The surface this binder covers on a universal stress protein from Cupriavidus is made of helices, loops and the edge of a strand. It mixes aromatic and aliphatic side chains with charged ones.

Target sequence: MTIVVLPSDGSPYSIRAARRLVSPGLFERPLEVHLVHAFPDISGRAQAYFSKPQIDQWANEAADNAFQAIRPLLKAAHCAVTEHACIGEPAPRIVDVVLACRADVIVMGTHGRGAFLSAVLGSVAARVLASSPVPVLLVPKHHGHD

Starting binder: PPNDYSIVEQIDALFNPVSSGKLTKEKKREALRVIEDLAEQLRDSSPDLYREAMRKVRELERELDQ

In silico complex, binder last:
């Protein structure tokens, strides 16, 4: 059995990471998968315009969107799945889940969903590598691979 | 102070509710104002990111004004 943390933001990169995770022969089965989405803390100026319940609703909707395409992949692979909708900086929230579930590995994409800003480095991946207490498997950007 | 990548992630998270259509036009405009305020923090350190964020804000504002 392998306990995996799988950060997800709904991007093609996170979906590709999920497909790699469930690939035959990669990890000892069964898989216990912890899906993690971190909605940024936008409390400052956003609180002037939006209520806490509205911001919480956005966080929940973002997590649901992030997990939507990944859920059937994990179900088809017979994974035990726990979903974590977090608020805060992604790398610390990911590490919190790793420690809480005693994960063996983090599997994640090298980049995220910010397509208009995708030329910028994958900051979440860099911060996870700097702080992870466990091995990290990075699944690269799509460059003509399938 | 947040670094540029943290600011970028906040901007991206706010673009989702503007695009999804669940908010009223007035709430979408307010979200775009928050995005503009965040983008201004990128102006000096990451001018390309600033311009990209502001281009998308203007695009969404035009869509709201139709």
């Amino acid at each position: 059995m392998t306990i995996v943390v799988l950060p997800s933001d709904g991007s093609p990169y996170s979906i590709r990471a999920a497909r790699r995770l469930v690939s035959p022969g990669l990890f000892e089965r069964p898989l216990e998968v912890h899906l993690v989405h971190a909605f940024p803390d936008i409390s400052g100026r956003a609180q002037a315009y939006f209520s806490k319940p509205q911001i919480d609703q956005w966080a929940n909707e973002a997590a649901d969107n992030a997990f939507q395409a990944i859920r059937p992949l994990l179900k088809a692979a017979h994974c035990a799945v726990t979903e974590h909708a977090c608020i805060g900086e992604p790398a610390p929230r990911i590490v919190d889940v790793v420690l809480a579930c005693r994960a063996d590995v983090i599997v994640m994409g090298t980049h995220g969903r910010g397509a208009f800003l995708s030329a910028v480095l994958g900051s979440v991946a860099a911060r996870v590598l700097a702080s992870s207490p466990v091995p990290v498997l990075l699944v690269p950007k799509h460059h003509g691979h399938d | 102070p947040p670094n540029d990548y943290s600011i970028v992630e906040q901007i991206d998270a706010l673009f989702n509710p503007v695009s999804s259509g669940k908010l009223t036009k007035e709430k979408k405009r307010e979200a775009l104002r928050v995005i503009e305020d965040l983008a201004e923090q990128l102006r000096d350190s990451s001018p390309d990111l600033y311009r990209e964020a502001m281009r998308k804000v203007r695009e969404l504002e035009r869509e709201l004004d139709q």

The binder has 66 residues and three helices. Helix 1 runs past target Phe39, Pro40, Ile42 and Trp58, helix 2 faces target Arg45, Tyr49 and Phe50, and helix 3 reaches target Phe116 and Leu117. Every structure here is computed, and the effect of each replacement is inferred from a model's assessment of the interface rather than measured.

Each variant is built on the incumbent, the best design so far, and succeeds it only by coming out ahead. Replacements are always in the binder, and the residues they contact are the target's unless stated otherwise.

The first variant combines E9R and L14H and comes out far behind in the prediction. Binder Glu9 hydrogen-bonds to Ser123 near the like-charged Glu89, while Leu14 rests against Ile42 and Trp58. The model cannot place the variant reliably. Arginine might relieve the repulsion, but polar histidine may suit that hydrophobic patch poorly.

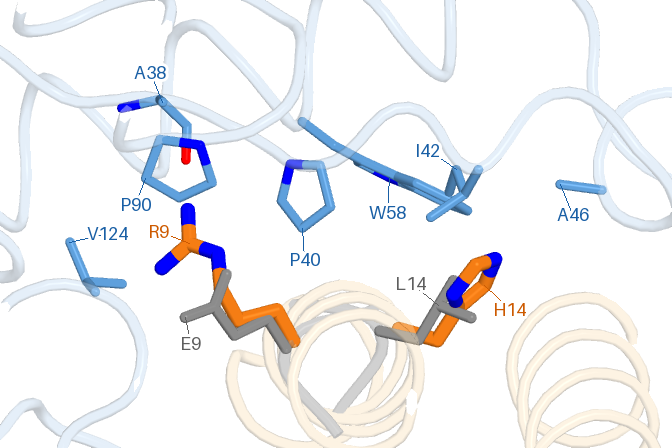
E9R and L14H laid onto the earlier pose near target Pro40, Ile42 and Trp58, with old side chains gray, new ones orange and target residues blue. Dashes in these pictures mark polar contacts in a single prediction; the text follows the consensus of the predictions, so the two can differ.

With Y5W and K22M, the design is less likely to bind, by the model. Binder Tyr5 lies against Ser123, and Lys22 grazes Glu61. A bulkier ring or the lost positive charge could be responsible, but no dependable pose emerges to distinguish them.

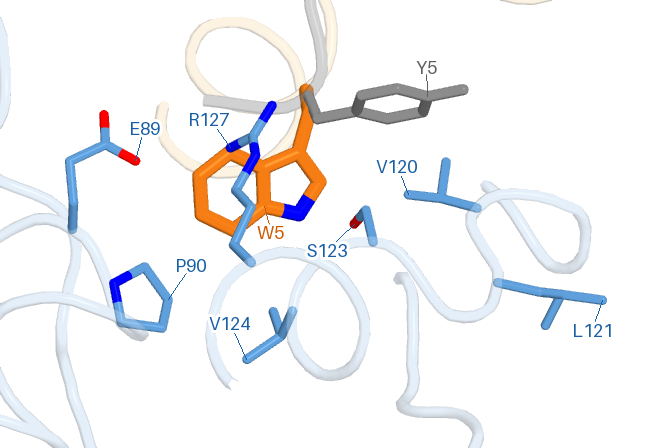
Y5W with target Glu89, Ser123 and Arg127.

F15H, L23K and L49F together are expected to hurt. The original side chains make nonpolar contacts with Phe116, Trp58 and Leu117, respectively. Two become polar and the third grows, so poorer packing is plausible, though the variant's placement is uncertain.

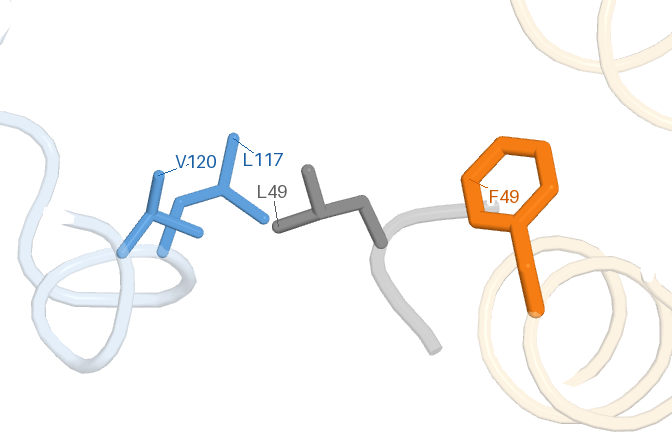
L49F laid onto the earlier pose beside target Leu117 and Val120.

A variant carrying D12L, L14Q and D37N falls far behind in the prediction. Binder Asp12 and Asp37 lose the charges that pair with Arg113 and Arg45, and no convincing complex forms. Both variants that make Leu14 polar fare badly, which hints at a hydrophobic requirement without isolating it.

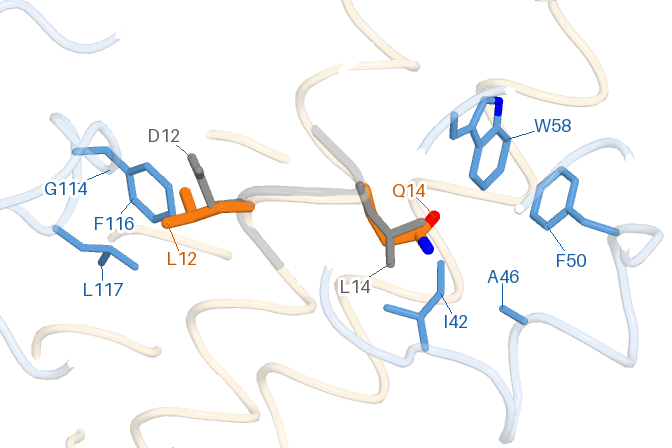
D12L and L14Q laid onto the earlier pose near target Ile42, Trp58 and Phe116.

V8L, E9D and F15H leave the prediction about level. Binder positions 8 and 15 lose steady contact with Leu117 and Phe116, while the shorter Asp9 sits against Pro40 in place of the former contacts with Ser123 and Glu89. Relief of repulsion may offset the lost packing. The starting design remains the incumbent.

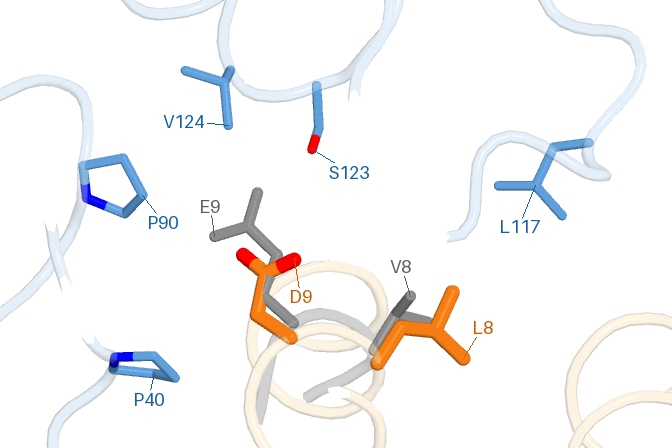
E9D and V8L with target Pro40, Leu117 and Ser123.

Q10H alone makes binding far less likely, by the model. Binder Gln10 lies along Ile42, and with histidine the model finds no settled arrangement. A rigid ring may fit poorly where a flexible chain can follow the surface.

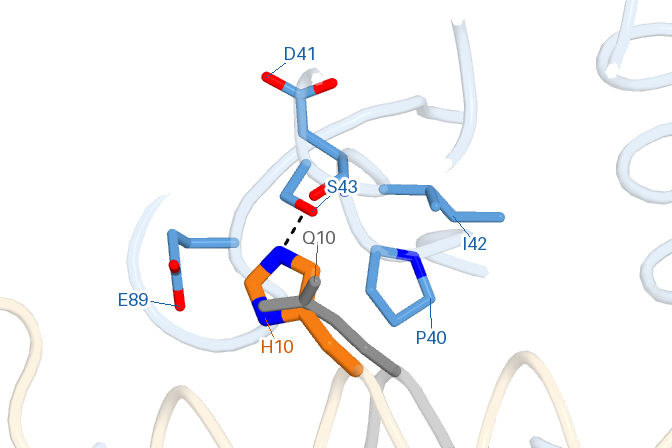
Q10H beside target Pro40, Asp41 and Ile42.

Next comes P17V, which is expected to help. Binder Val17 touches Trp58 just as proline does, and elsewhere the unfavorable approach of binder Glu9 to Glu89 disappears. Valine restores a backbone NH to helix 1, perhaps letting it sit better while keeping a compact nonpolar contact. This variant becomes the incumbent.

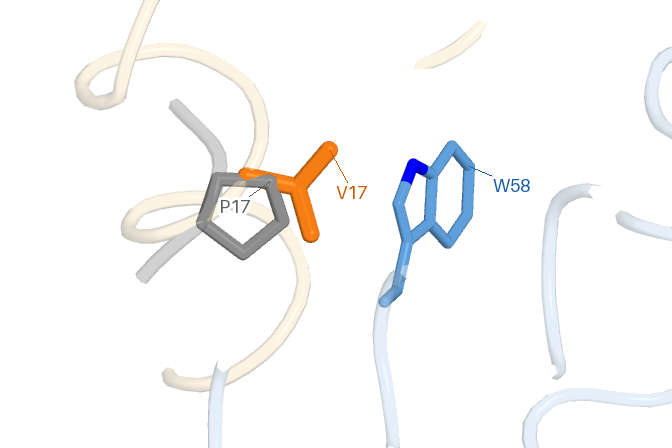
P17V against target Trp58.

Pairing Y5F with V17F puts the design far behind in the prediction. In the incumbent, binder Tyr5 leans on Leu117 and Val17 on Trp58. The variant has no trustworthy pose. Phenylalanine may be too large beside Trp58, although the missing hydroxyl at position 5 could also matter.

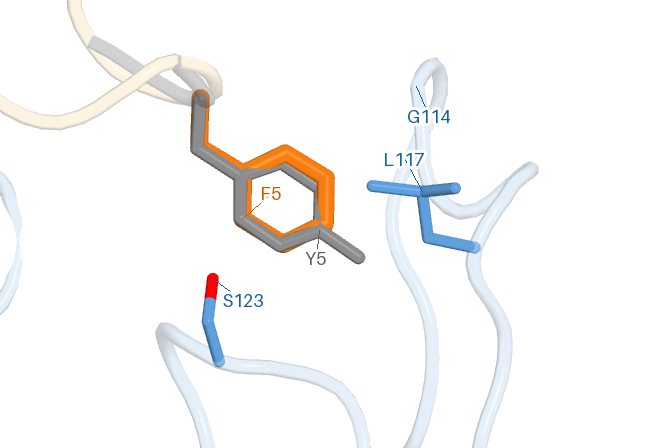
Y5F laid onto the earlier pose near target Leu117 and Ser123.

E30I is expected to hurt. Binder Glu30 lies against Tyr49, whereas isoleucine contacts Phe50 instead. A long, polar-tipped chain may suit the tyrosine better than a short, branched one, so added hydrophobicity is no guarantee of a gain.

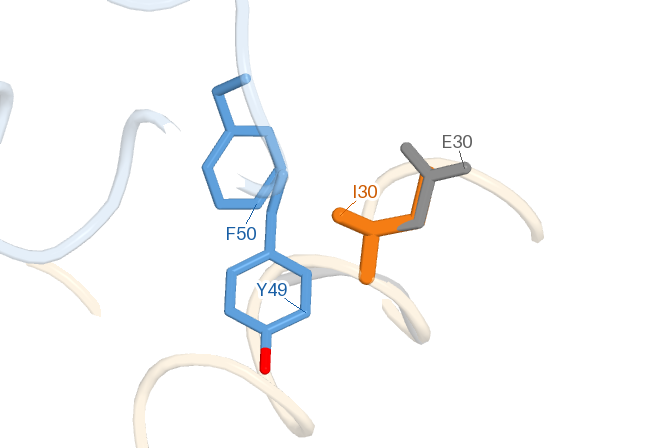
E30I with target Tyr49 and Phe50, the old binder laid onto the new pose.

By the model, V17S with V34T is far less likely to bind. Binder Val17 meets Trp58, and Val34 nestles against Arg45 and Tyr49. Each replacement puts a hydroxyl into a nonpolar contact, where shedding water is costly. That may be why the model cannot dock this variant with confidence.

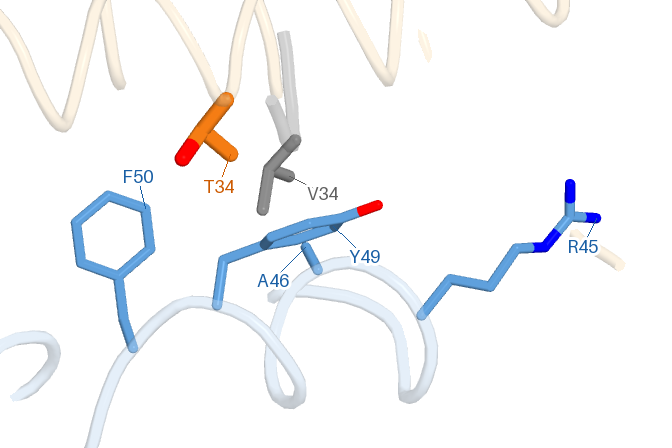
V34T among target Arg45, Ala46, Tyr49 and Phe50.

The combination of Y5D, K27A and L49Y comes out behind in the prediction. Binder Asp5 trades Leu117 for a hydrogen bond to Ser123, and the new tyrosine at binder position 49 loses leucine's contact with Phe116. Binder Lys27 hydrogen-bonds to the backbone of target Tyr49 and lies across Phe50, but alanine only brushes Phe50.

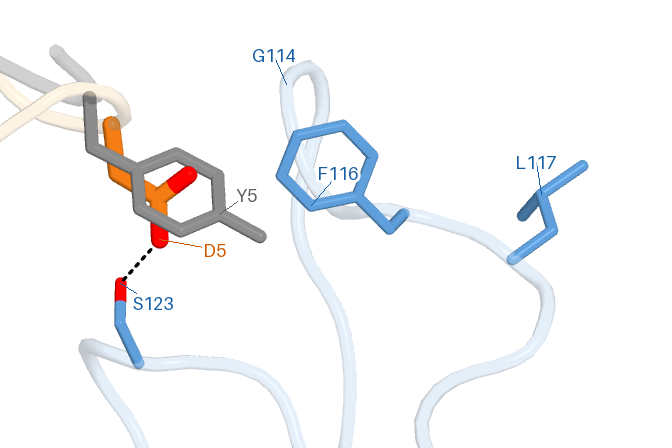
Y5D near target Phe116, Leu117 and Ser123.

L49Y by itself makes no real difference to the prediction, and the incumbent stays. The contact with Phe116 again disappears, so it seems dispensable. This points to K27A or Y5D as the source of the previous setback.

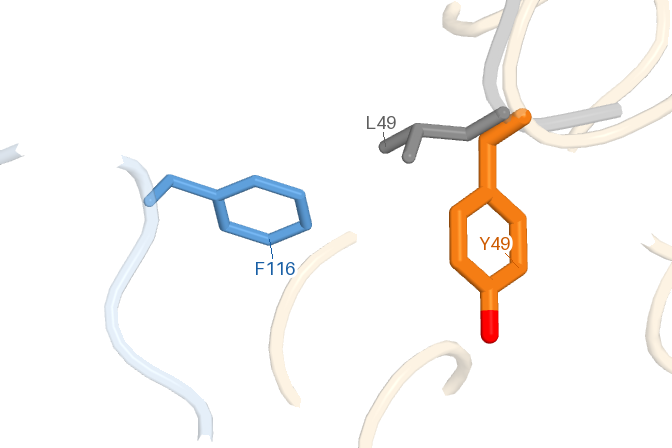
L49Y beside target Phe116.

E9M and Q10K together come out ahead in the prediction. Binder Glu9 only skims Pro40 and Arg113, whereas methionine settles against Pro90 and Leu121. Lys10 keeps Ile42 and adds Pro40, consistent with a flexible chain suiting this position. Elsewhere, binder Val8 gains Val120 and binder Leu49 leaves Phe116. Better nonpolar packing is a likely explanation, and both replacements enter the incumbent with the credit shared.

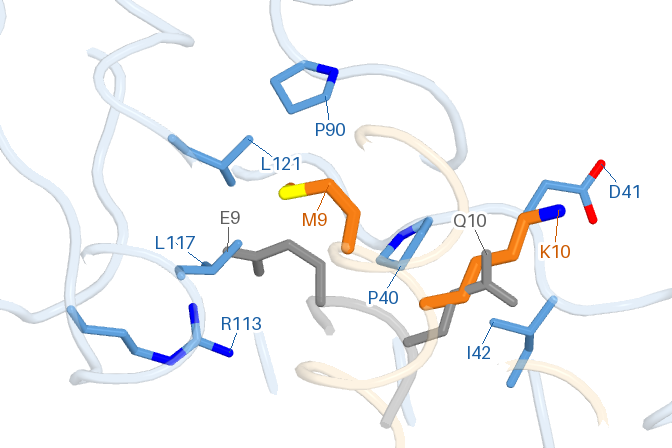
E9M and Q10K with target Pro40, Ile42, Pro90 and Leu121.

With V8A, M9Q and V17A, binding is less likely, by the model. Binder Ala8 loses valine's hold on Phe116, Leu117 and Val120, and Gln9 gives up Pro90 and Leu121 for a faint touch on Pro40. Ala17 still reaches Trp58. The pose shifts: binder Leu14 gains Trp58, but binder Tyr5 leaves Arg127, and Ile11 and Ala53 leave Phe116. Smaller or more polar side chains appear to loosen this end of the interface.

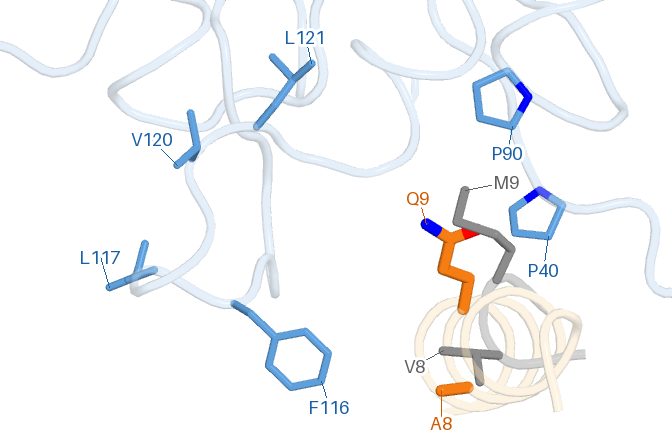
M9Q and V8A near target Pro90, Phe116, Leu117 and Leu121.

Y5S, D12S and K27Q are expected neither to help nor to hurt, and are not kept. Binder Tyr5 now contacts Leu121 and Arg127, and Asp12 contacts Phe116, but the serines hardly reach the target. Binder Met9 also loses Leu121. Gln27 drops the backbone hydrogen bond yet stays on Phe50, suggesting that length matters more than charge at that position.

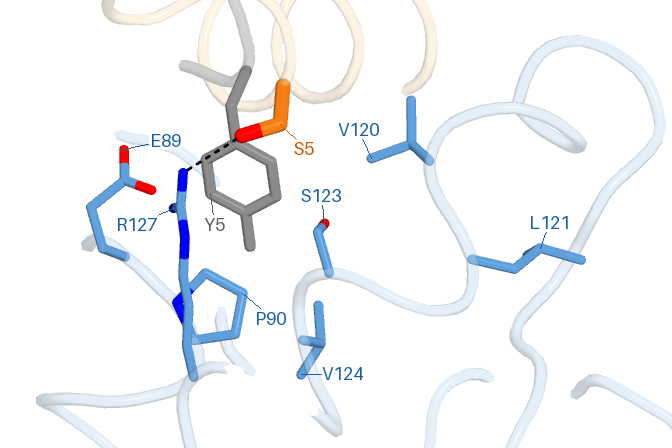
Y5S near target Val120, Ser123 and Arg127.

The prediction places A13E with E30K behind the incumbent. Binder Glu13 retains Phe39 and Pro40, but brings a charge to a nonpolar site. Lys30 touches Tyr49 and Phe50, and binder Arg33 gains Tyr49. Meanwhile binder Val8 loses Val120, Lys22 its salt bridge to Glu61, and Lys27 its backbone hydrogen bond. The new contacts apparently do not make up for these costs.

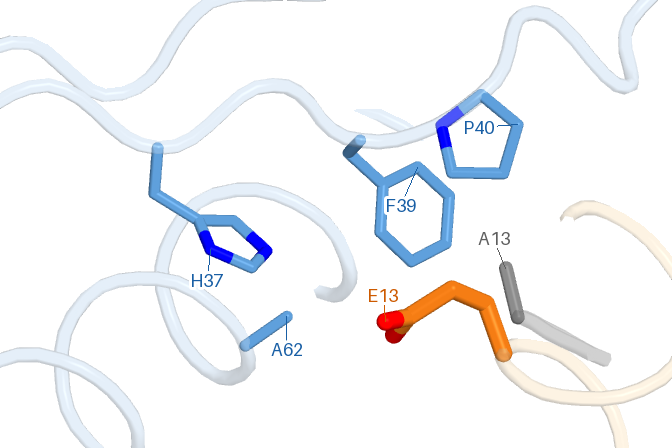
A13E beside target Phe39 and Pro40.

L23M plus A31Q is expected to hurt badly. Binder Leu23 rests on Trp58 and Ala31 on Phe50, and the variant yields no reliable complex. Methionine is a fairly conservative replacement, so crowding by the larger, polar glutamine is the more natural suspect, though it is not tested alone.

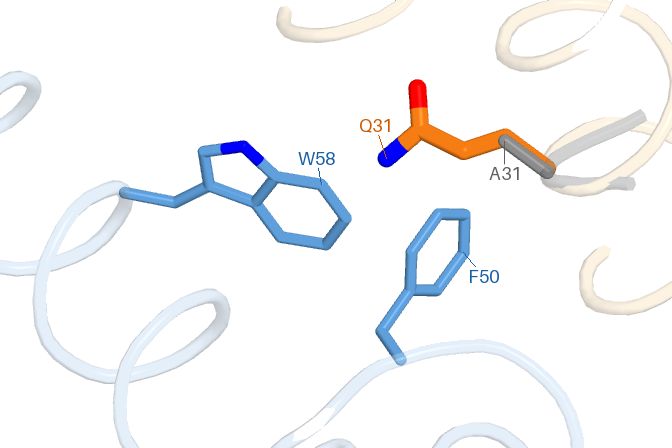
A31Q near target Phe50 and Trp58.

A variant with Y5D, L38Y and Q41E is more likely to bind, by the model. Binder Asp5 exchanges tyrosine's packing on Leu121 and Arg127 for a salt bridge to Arg127. Binder Leu38 and Gln41 have no lasting target contact, but Tyr38 lies against Ile42 and Arg45 and hydrogen-bonds to the Ile42 backbone. Glu41 pairs with Arg45, taking over from binder Asp37. Any of the three may contribute, and all are kept. Y5D also appears in an earlier losing variant, where it meets Ser123, so its value may depend on its surroundings.

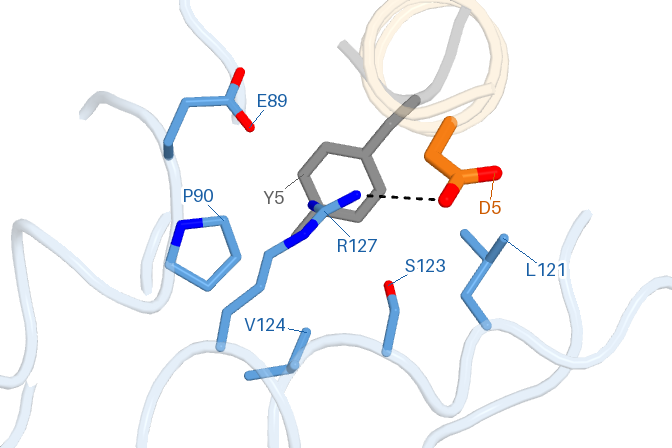
Y5D with target Leu121, Ser123 and Arg127.

This incumbent is the best design overall. It carries Y5D, E9M, Q10K, P17V, L38Y and Q41E, comes out far ahead of the start in the prediction, and has a confidently modelled interface.

Final binder: PPNDDSIVMKIDALFNVVSSGKLTKEKKREALRVIEDYAEELRDSSPDLYREAMRKVRELERELDQ

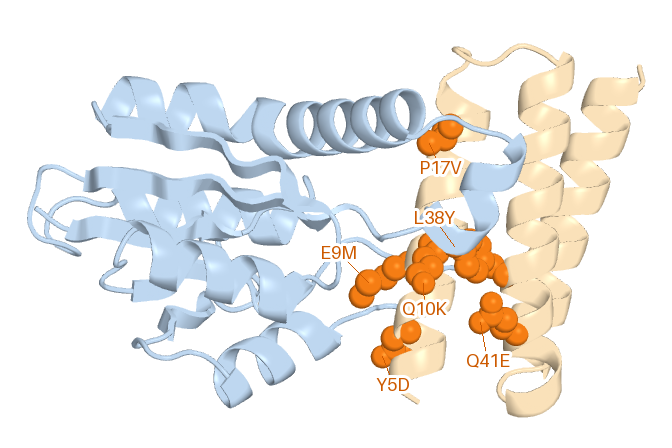
The whole final complex, with the target pale blue, the binder pale orange and side chains that differ from the start as orange spheres.

The predictions favor a binder that covers this target's exposed hydrophobic groups with side chains of matching size. On helix 1, that means methionine at 9 against Pro90, a flexible chain at 10 along Pro40 and Ile42, alanine at 13 against Phe39, leucine at 14 on Ile42, and valine at 17 on Trp58. On helix 2, it means a long chain at 27 and a small one at 31 against Phe50, with glutamate at 30 and valine at 34 against target Tyr49.

Around this core, the favored design sets acidic side chains at binder positions 5, 12 and 41 against target Arg127, Arg113 and Arg45, and its Tyr38 reaches the Ile42 backbone. Binder positions 5, 12, 15 and 49 each tolerate a replacement in at least one variant.

The predictions most directly disfavor histidine at 10 and isoleucine at 30. On weaker evidence, from replacements made together, they argue against polar or charged groups at 13, 14, 17 and 34, bulk at 17 and 31, and trimming 8 or 27 to alanine.